Tuning a minibinder against an amidohydrolase-related protein

The surface this binder covers has three parts: a leucine-rich helix near the target's N-terminus, the edge of the strand that follows it, and a rim formed by nearby loops and the end of the chain. The target is an amidohydrolase-related domain-containing protein from Thermoprotei, and the binder is a 65-residue minibinder.

Target sequence: MDDPRLVRLLEAAEDLGVPALVHIEEGPSLYYCHGVEALGEVLREHPDLRLVAHGPGWWRHISADPGVEAYPRGPVRAEGLVQELLRRHDNLYADISATSGLNALRRDPEHAYRFLLEFQDRVLFGTDFPCLSDSGQYGPDRSHLSLLLSLELPSSALRRILRENAERLIA

Starting binder: GFYYFDKKKPSKRARKVIERLEDLYGDDENVEFYAVEVKGYFFIFIFLKDKDGKVDTFVLLPFKN

In silico complex, binder last:
Amino acid sequence: MDDPRLVRLLEAAEDLGVPALVHIEEGPSLYYCHGVEALGEVLREHPDLRLVAHGPGWWRHISADPGVEAYPRGPVRAEGLVQELLRRHDNLYADISATSGLNALRRDPEHAYRFLLEFQDRVLFGTDFPCLSDSGQYGPDRSHLSLLLSLELPSSALRRILRENAERLIA
Amino acid sequence: GFYYFDKKKPSKRARKVIERLEDLYGDDENVEFYAVEVKGYFFIFIFLKDKDGKVDTFVLLPFKN
């Protein structure tokens, strides 16, 4: 989060009144985006910015001790920075698309239920953010949808996560 | 650089966002952005590259208009 070009871009997004979805990398990735620890300062300094976090550098922090892995396995034994930042900053959202979001939820379905229920107003499924790339659509797939449906969330929470949060955010 | 992948003329809001990005990064070869319209939503993909040309940061600006 300390790249001056990124800070200028986020300031522009705030001024323009558009949300910014930021990919956060950490660990053994081939490219590097700044650590999640600095995110709280950015959100505090830019209260009108609506920021959507995703990526393995974000989702690995759904547990308190992610180690060095981009895709930690096993139960979420203690809450991490993801929950702290979501509770502290009402301008922060999280996108569960792609492999990192799927891993964060699938590793512990009982935790995934509690997490999505608490943050049902801040989580995006990402089906409304399609990307036309040479390899096809970017975004969640059938595995993400199957996981969400298997958790048996209240229908209102499911509607928020699958559609309503994104519609409100990008209006 | 700056690239368009939309056959339609961008909306007034999309032009405003694109012009701001061109003012900020138009001369920066290590910043690339692409704009596309899908189902009445605009998506601007921004790639911040390092000095070796590798993508360092990816940002998406989605909005309706």
């Amino acid at each position: 989060m300390d790249d001056p070009r990124l800070v200028r871009l986020l300031e522009a997004a705030e001024d323009l009144g558009v949300p910014a979805l930021v990919h956060i990398e950490e660990g053994p990735s081939l490219y590097y985006c700044h650590g999640v620890e600095a995110l709280g300062e950015v959100l505090r300094e830019h209260p009108d910015l609506r920021l959507v976090a995703h990526g393995p550098g974000w989702w690995r922090h759904i547990s308190a001790d992610p180690g060095v892995e981009a895709y930690p396995r096993g139960p979420v034994r203690a809450e991490g920075l993801v929950q702290e930042l979501l509770r502290r900053h009402d301008n922060l959202y999280a996108d569960i698309s792609a492999t990192s979001g799927l891993n964060a939820l699938r590793r512990d379905p009982e935790h995934a239920y509690r997490f999505l229920l608490e943050f049902q107003d801040r989580v995006l499924f990402g089906t409304d953010f399609p990307c036309l790339s040479d390899s096809g659509q970017y975004g969640p797939d059938r595995s993400h949808l199957s996981l969400l449906l298997s958790l048996e969330l209240p229908s209102s929470a499911l509607r928020r996560i699958l559609r309503e949060n994104a519609e409100r955010l990008i209006a | 650089g700056f690239y368009y992948f939309d056959k339609k003329k961008p909306s007034k809001r999309a032009r405003k966002v694109i012009e701001r990005l061109e003012d900020l990064y138009g001369d920066d070869e290590n910043v690339e952005f692409y704009a596309v319209e899908v189902k009445g939503y605009f998506f601007i993909f921004i790639f911040l590259k390092d000095k070796d040309g590798k993508v360092d940061t990816f940002v998406l600006l989605p909005f309706k208009n």

All structures and binding outcomes here are computational estimates, and none has been measured. Each design mutates the best binder so far, called the baseline. Residues belong to the binder unless marked as the target's.

1. What do L60E and L61Q do to the binder's third strand? Leu60 pairs its backbone with target Leu21 and rests against it, while Leu61 contacts target Val18 and Ala20. Predicted binding is reduced. Glu60 keeps the backbone hydrogen bond but loses the packing, and Gln61 only grazes its neighbours. Polar side chains probably suit this greasy stretch poorly, though either mutation could be responsible.

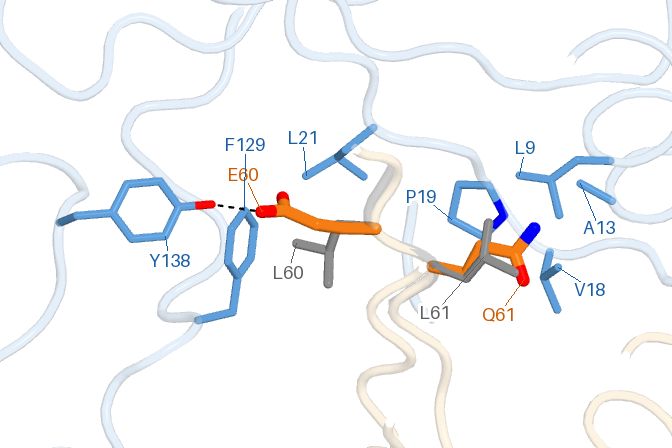
L60E and L61Q near target Val18, Pro19 and Leu21, with old side chains in gray, new ones in orange and target residues in blue. Each close-up shows one of several predicted models, with close polar atoms joined by dashes; a bond that most other predictions lack is treated as absent in the text.

2. How do F58L and F63Y fare on the same strand? Phe58 lies against target His23 and shares a backbone hydrogen bond with it, and Phe63 touches target Val18. The pair reduces predicted binding. Leu58 retains only the backbone bond, Tyr63 still meets target Val18, and Arg13 loses its hydrogen bond to target Ala171. Either lost contact might contribute.

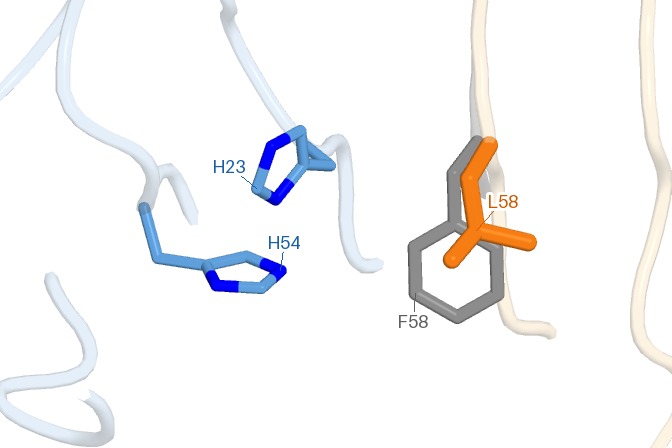
F58L beside target His23 and His54.

3. What about T57H with F58S? Thr57 sits against target Leu6, next to Phe58 and its contact with target His23. Predicted binding is improved, and this design becomes the baseline. His57 touches target Leu6 and Asp3 and hydrogen-bonds to the latter, Ser58 keeps the backbone pairing, and Asp56 gains a salt bridge to target Arg5. These polar contacts may outweigh the loss of the phenyl ring.

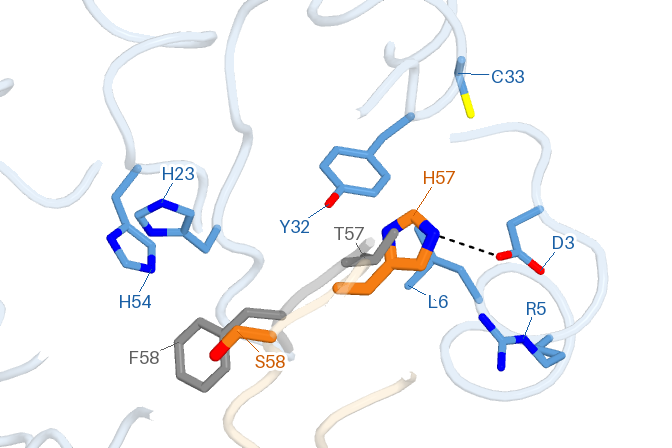
T57H and F58S with target Asp3, Arg5, Leu6 and His23.

4. What follows from R13K and V31L? Arg13, on the binder's helix, hydrogen-bonds to the backbone of target Gly17, while Val31 on the first strand just brushes target Arg5. The result is reduced predicted binding. Lys13 makes only glancing contacts, and Leu31 has no steady partner. Arginine's longer reach and multiple donors may serve that backbone better than lysine does.

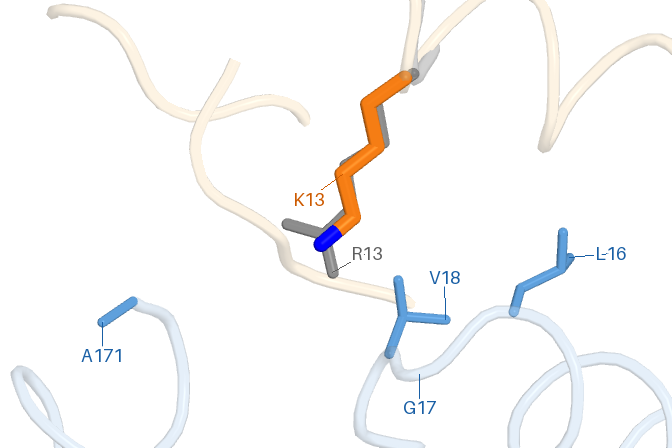
R13K near target Leu16, Gly17 and Ala171.

5. How does the end of the third strand take P62K and K64P? Pro62 nestles among target Pro19, Leu21, Phe129 and Ile170, and Lys64 pairs its backbone with that isoleucine. Predicted binding is reduced. Lys62 keeps only target Ile170, while Pro64 touches target Ile170 and Ala171 without the hydrogen bond. A charge in a nonpolar hollow and proline's missing amide hydrogen are both plausible causes.

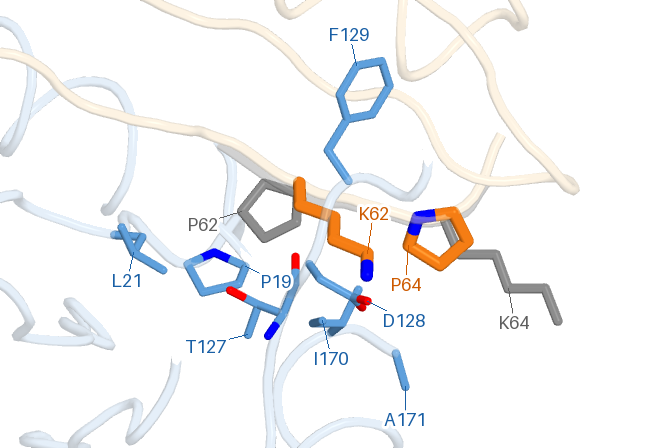
P62K and K64P among target Pro19, Leu21, Phe129 and Ile170.

6. What happens with V36R, V38D and D56L? The two first-strand valines make little or no target contact. Asp56 forms a salt bridge with target Arg5 and a backbone hydrogen bond to target Tyr32, but lies near the like charge of target Asp3. Together the mutations improve predicted binding, and all three are carried forward. Leu56 now leans on target Tyr31, Arg36 skims target Pro130, and Asp38 has no steady contact. Trading repulsion for nonpolar packing at 56 is a likely explanation, although that mutation is not tested alone.

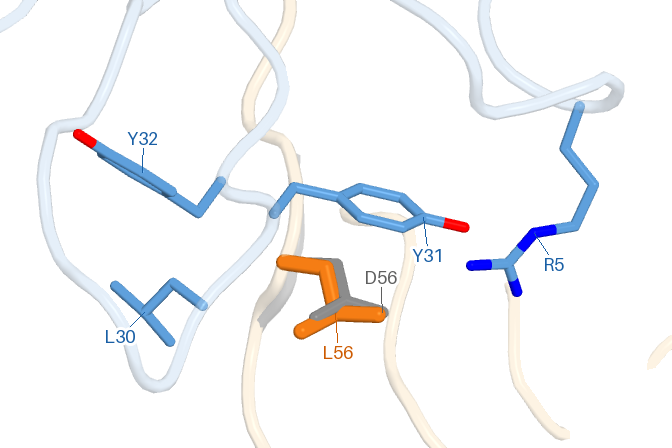
D56L with target Arg5, Leu30, Tyr31 and Tyr32.

7. Where do K39R and K64Q lead? Lys39 sits in a loop with no lasting target contact, and Lys64 bonds to the backbone of target Ile170 while touching target Ala171. Predicted binding is essentially unchanged, so the baseline stays. Arg39 gains a salt bridge to target Asp128 and Gln64 keeps the backbone bond, but packing against target Ala171 and Tyr31 is lost. The gain and losses may cancel.

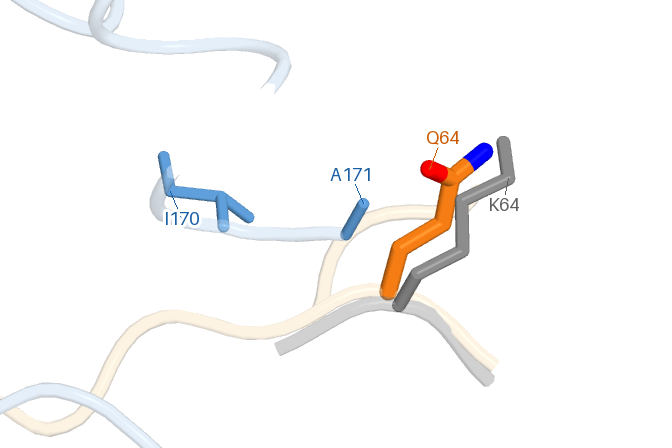
K64Q beside target Ile170 and Ala171.

8. What is the effect of V17P, I46V and V59M? Val17 on the binder's helix touches target Leu16, while Ile46 and Val59 meet target Leu9 from adjacent strands. Predicted binding is sharply reduced. Pro17 hardly reaches its partner, and Arg13 loses its bond to target Gly17. Val46 keeps its contact, and Met59 spreads across target Leu9, Leu10, Ala20 and Val22. Proline probably distorts the helix, and methionine may crowd the interface.

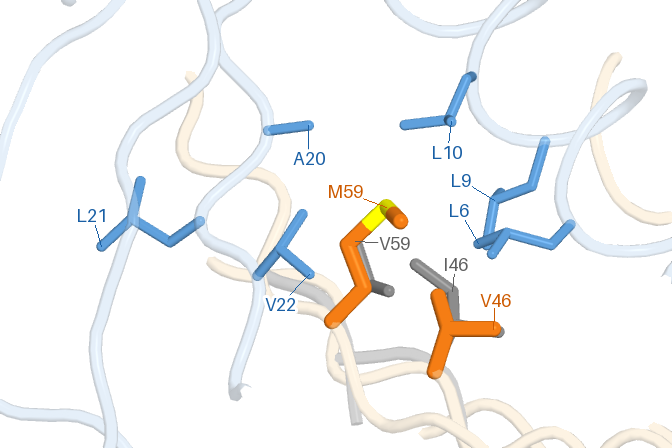
V59M and I46V near target Leu9, Leu10, Ala20 and Val22.

9. How do two aromatic mutations, R20W and V59Y, perform? Arg20 lies along target Ala12 and Leu16 and forms a salt bridge with target Asp15, while Val59 contacts target Leu9. They greatly reduce predicted binding. Trp20 retains only target Ala12. Tyr59 reaches target Leu6, Leu9 and Val22, but Tyr25 and Leu61 each give up a packing contact. The lost salt bridge may matter, as may excess bulk at 59.

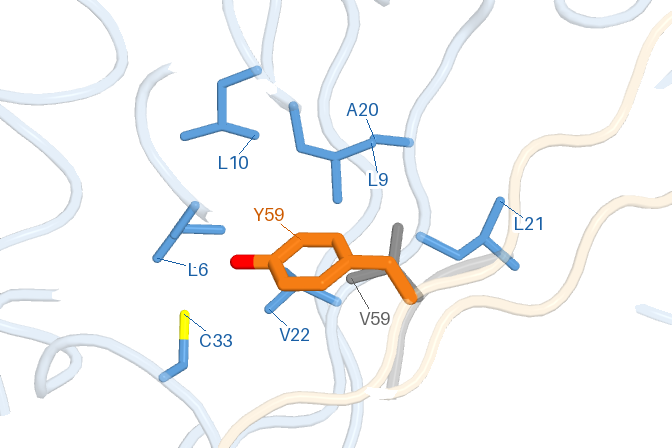
V59Y among target Leu6, Leu9 and Val22.

10. What comes of K16R, Y25F and K64Q? Lys16 touches target Leu16, Tyr25 packs against target Arg5 and Leu9 and hydrogen-bonds to their backbone, and Lys64 meets target Ile170 and Ala171. Predicted binding stays about the same. Phe25 keeps the packing without the hydrogen bonds, Arg16 makes lighter contact, and Gln64 does what lysine did. The ring at 25 seems to matter more than its hydroxyl.

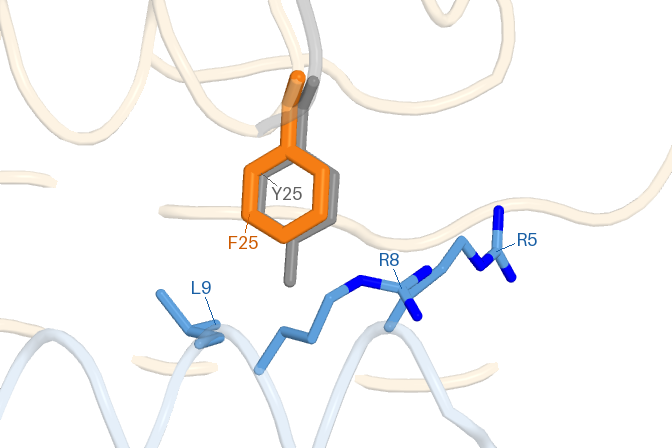
Y25F with target Arg5, Arg8 and Leu9.

11. What do F45M, L56F and H57I bring? Phe45 contacts target Leu132, Leu56 target Tyr31, and His57 target Asp3 and Leu6. Here predicted binding is reduced. Met45 has no steady partner and Ile57 keeps only target Leu6, although Phe56 holds its packing and adds backbone hydrogen bonds with target Glu25 and Tyr32. The losses at 45 and 57 may outweigh those additions.

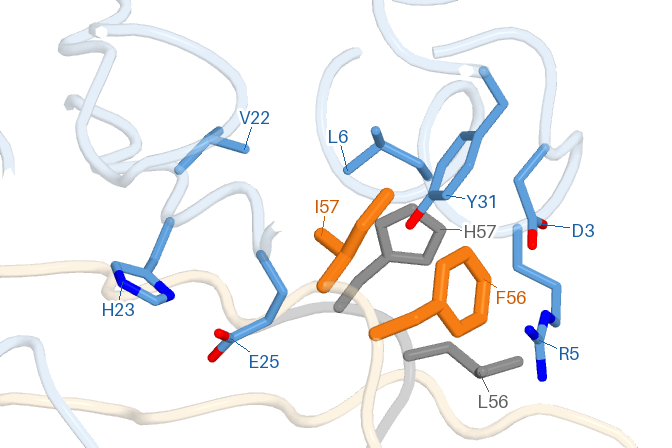
L56F and H57I near target Asp3, Leu6, Glu25 and Tyr31.

12. How does the second strand respond to F43M and L48I? Phe43 rests on target Phe129, and Leu48 on target Arg5 and Leu6. There is little change in predicted binding. Ile48 preserves both contacts, while Met43 makes no stable one. The aromatic contact at 43 appears dispensable, and a similarly sized nonpolar residue seems to serve at 48.

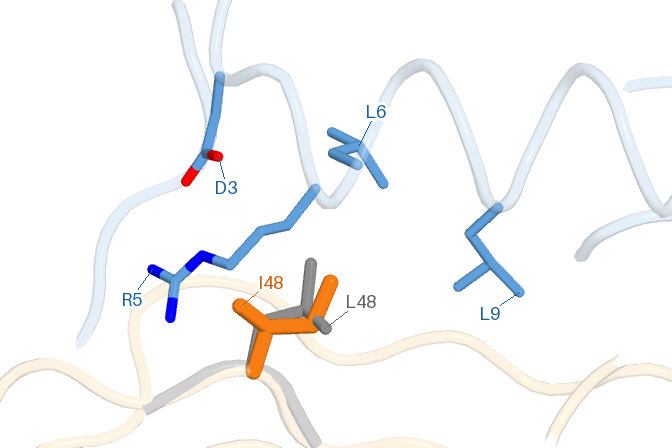
L48I beside target Arg5 and Leu6.

13. What about K16R paired with I44V? Lys16 lies against target Leu16, whereas Ile44 on the second strand has no regular target partner. Predicted binding is effectively unchanged. Arg16 touches the same leucine, and Val44 also lacks a partner. Lysine and arginine both have a nonpolar stem, which may be all this contact uses.

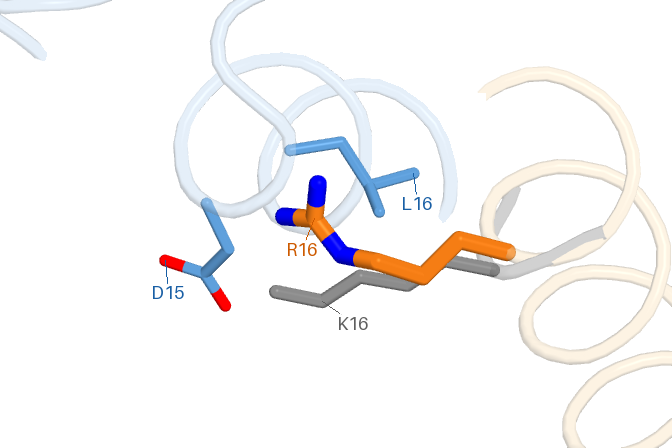
K16R near target Asp15 and Leu16.

14. How do Y34M, L48K and L60P play out? Tyr34 touches target Leu132, Leu48 covers target Arg5 and Leu6, and Leu60 meets target Leu21 and Phe129. Predicted binding is reduced by a large margin. Met34 loses its contact, and Lys48 trades target Leu6 for target Tyr32. Pro60 keeps packing and a backbone bond with target Leu21 but leaves target Phe129. Proline may strain the strand, and a charge at 48 may fit poorly against the target's helix.

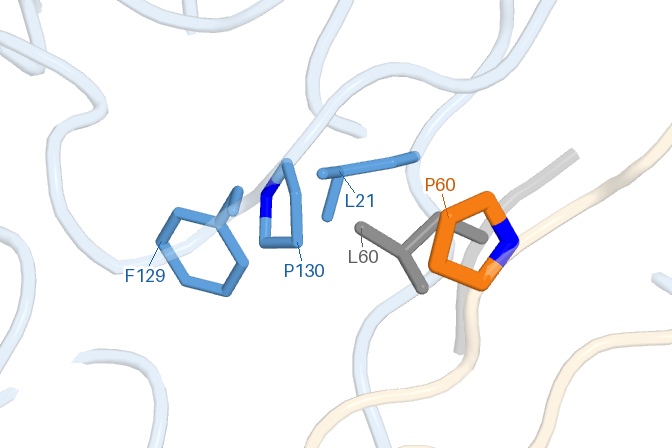
L60P with target Leu21, Phe129 and Pro130.

15. What do Y25F and K64Q do without K16R? Tyr25 again starts against target Arg5 and Leu9, and Lys64 against target Ile170 and Ala171. The two leave predicted binding about level. Phe25 keeps its packing, and Gln64 keeps both packing and backbone pairing. This supports the idea that neither the hydroxyl at 25 nor the charge at 64 contributes much.

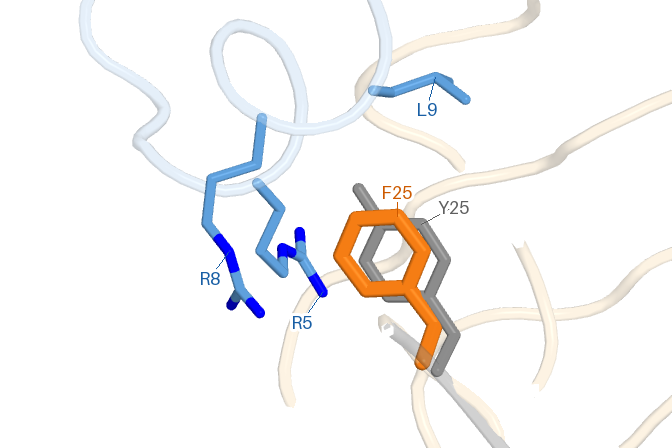
Y25F alongside target Arg5, Arg8 and Leu9.

16. What if K16R joins L48Y and K49Y? Lys16 contacts target Leu16, Leu48 touches target Arg5 and Leu6, and the backbone of Lys49 hydrogen-bonds to that arginine. This combination reduces predicted binding. Tyr48 swaps target Leu6 for target Leu9, Tyr49 loses the hydrogen bond, and Arg16 makes only faint contact. Since K16R is tolerated in other designs, the bulky tyrosines are the likelier cause.

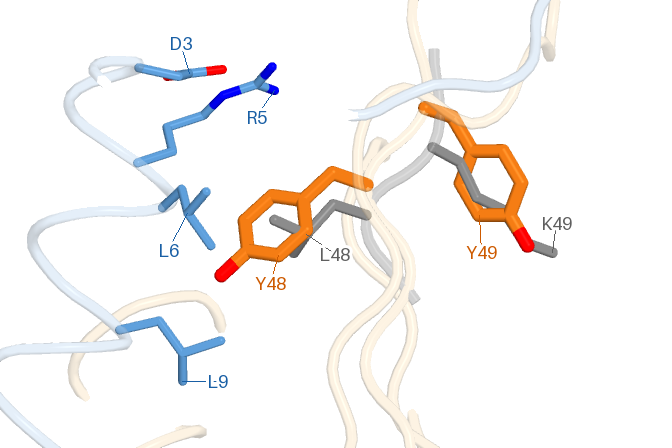
L48Y and K49Y near target Arg5, Leu6 and Leu9.

17. How does a design with F43L, K49R and L60K compare? Phe43 and Leu60 both touch target Phe129, Leu60 also pairs with target Leu21, and Lys49 bonds through its backbone to target Arg5. Predicted binding is roughly unchanged. Leu43 and Arg49 preserve the old contacts, and Lys60 still bonds to and packs against target Leu21. Its long stem probably stands in for leucine in a way that glutamate's shorter one does not.

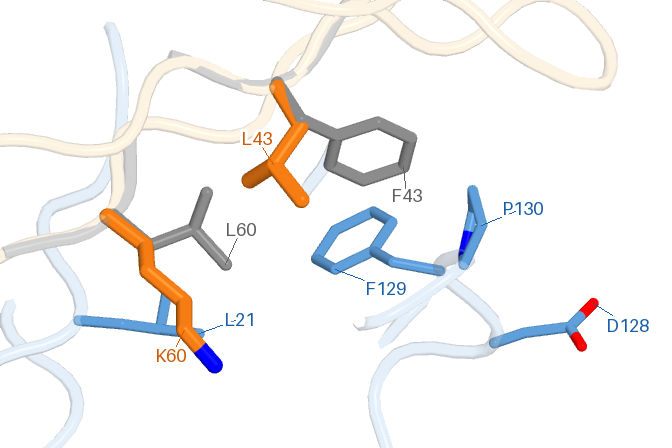
L60K and F43L with target Leu21, Asp128 and Phe129.

18. What results from L48N, L56N and L61D? Leu48 contacts target Arg5 and Leu6, Leu56 target Tyr31, and Leu61 target Val18 and Ala20. Predicted binding is severely reduced. The binder cannot be placed reliably, so its new contacts are unknown. Making three nonpolar contact points polar at once probably removes too much of the hydrophobic interface.

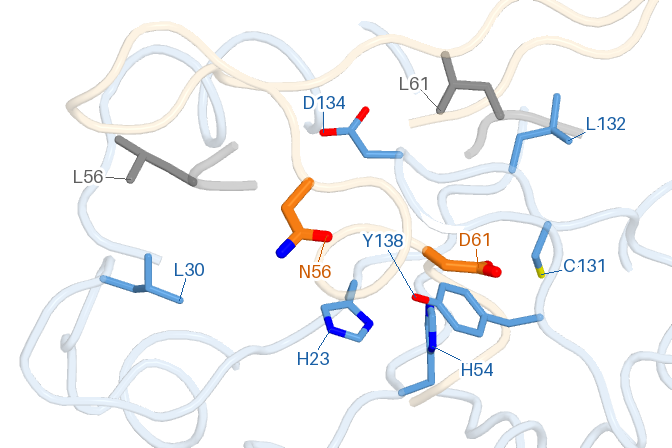
L61D and L56N, overlaid on the baseline's pose, with target His23, Leu30, Leu132 and Tyr138.

19. How do R36K and P62I turn out? Arg36 lightly touches target Pro130, and Pro62 sits among target Pro19, Leu21 and Ile170. Predicted binding remains much the same. Lys36 is just as peripheral, and Ile62 exchanges target Pro19 for target Phe129 while keeping its other partners. Set beside P62K, this suggests that nonpolar character counts for more here than proline's ring.

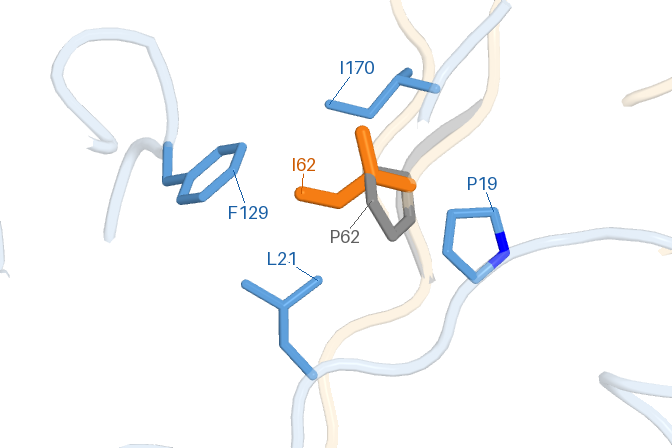
P62I among target Pro19, Leu21, Phe129 and Ile170.

The best binder overall is design 6, which carries V36R, V38D, D56L, T57H and F58S. Its predicted binding is improved over the start, and its interface is modelled with confidence.

Final binder: GFYYFDKKKPSKRARKVIERLEDLYGDDENVEFYAREDKGYFFIFIFLKDKDGKVLHSVLLPFKN

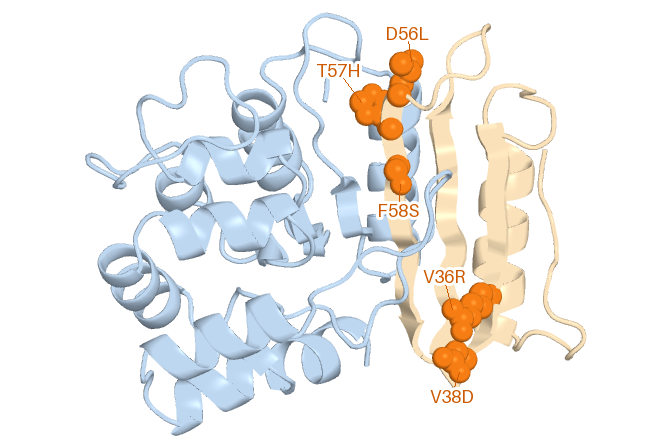
The final complex, with the target in pale blue, the binder in pale orange and side chains that differ from the start as orange spheres.

The predictions favor a binder whose third strand pairs with the target's backbone, with positions 58, 60 and 64 bonding to target His23, Leu21 and Ile170. Side chains there have some freedom: serine serves at 58, leucine or lysine at 60, and lysine or glutamine at 64. Around that pairing they favor modestly sized nonpolar residues, namely leucine or isoleucine at 48, valine at 59, leucine at 61, and proline or isoleucine at 62. Leu56 against target Tyr31 and His57 beside target Asp3 each arrive with a predicted gain, though alongside other mutations. On the helix, the favored set is Arg13 for the backbone of target Gly17, Val17 for target Leu16, Arg20 for target Asp15, and an aromatic ring at 25.

The predictions disfavor designs with proline at 17, 60 or 64, larger residues at 59, or polar replacements at 48, 61 and 62. Each of those warnings comes from mutations made in combination, so the share of any single position remains an inference.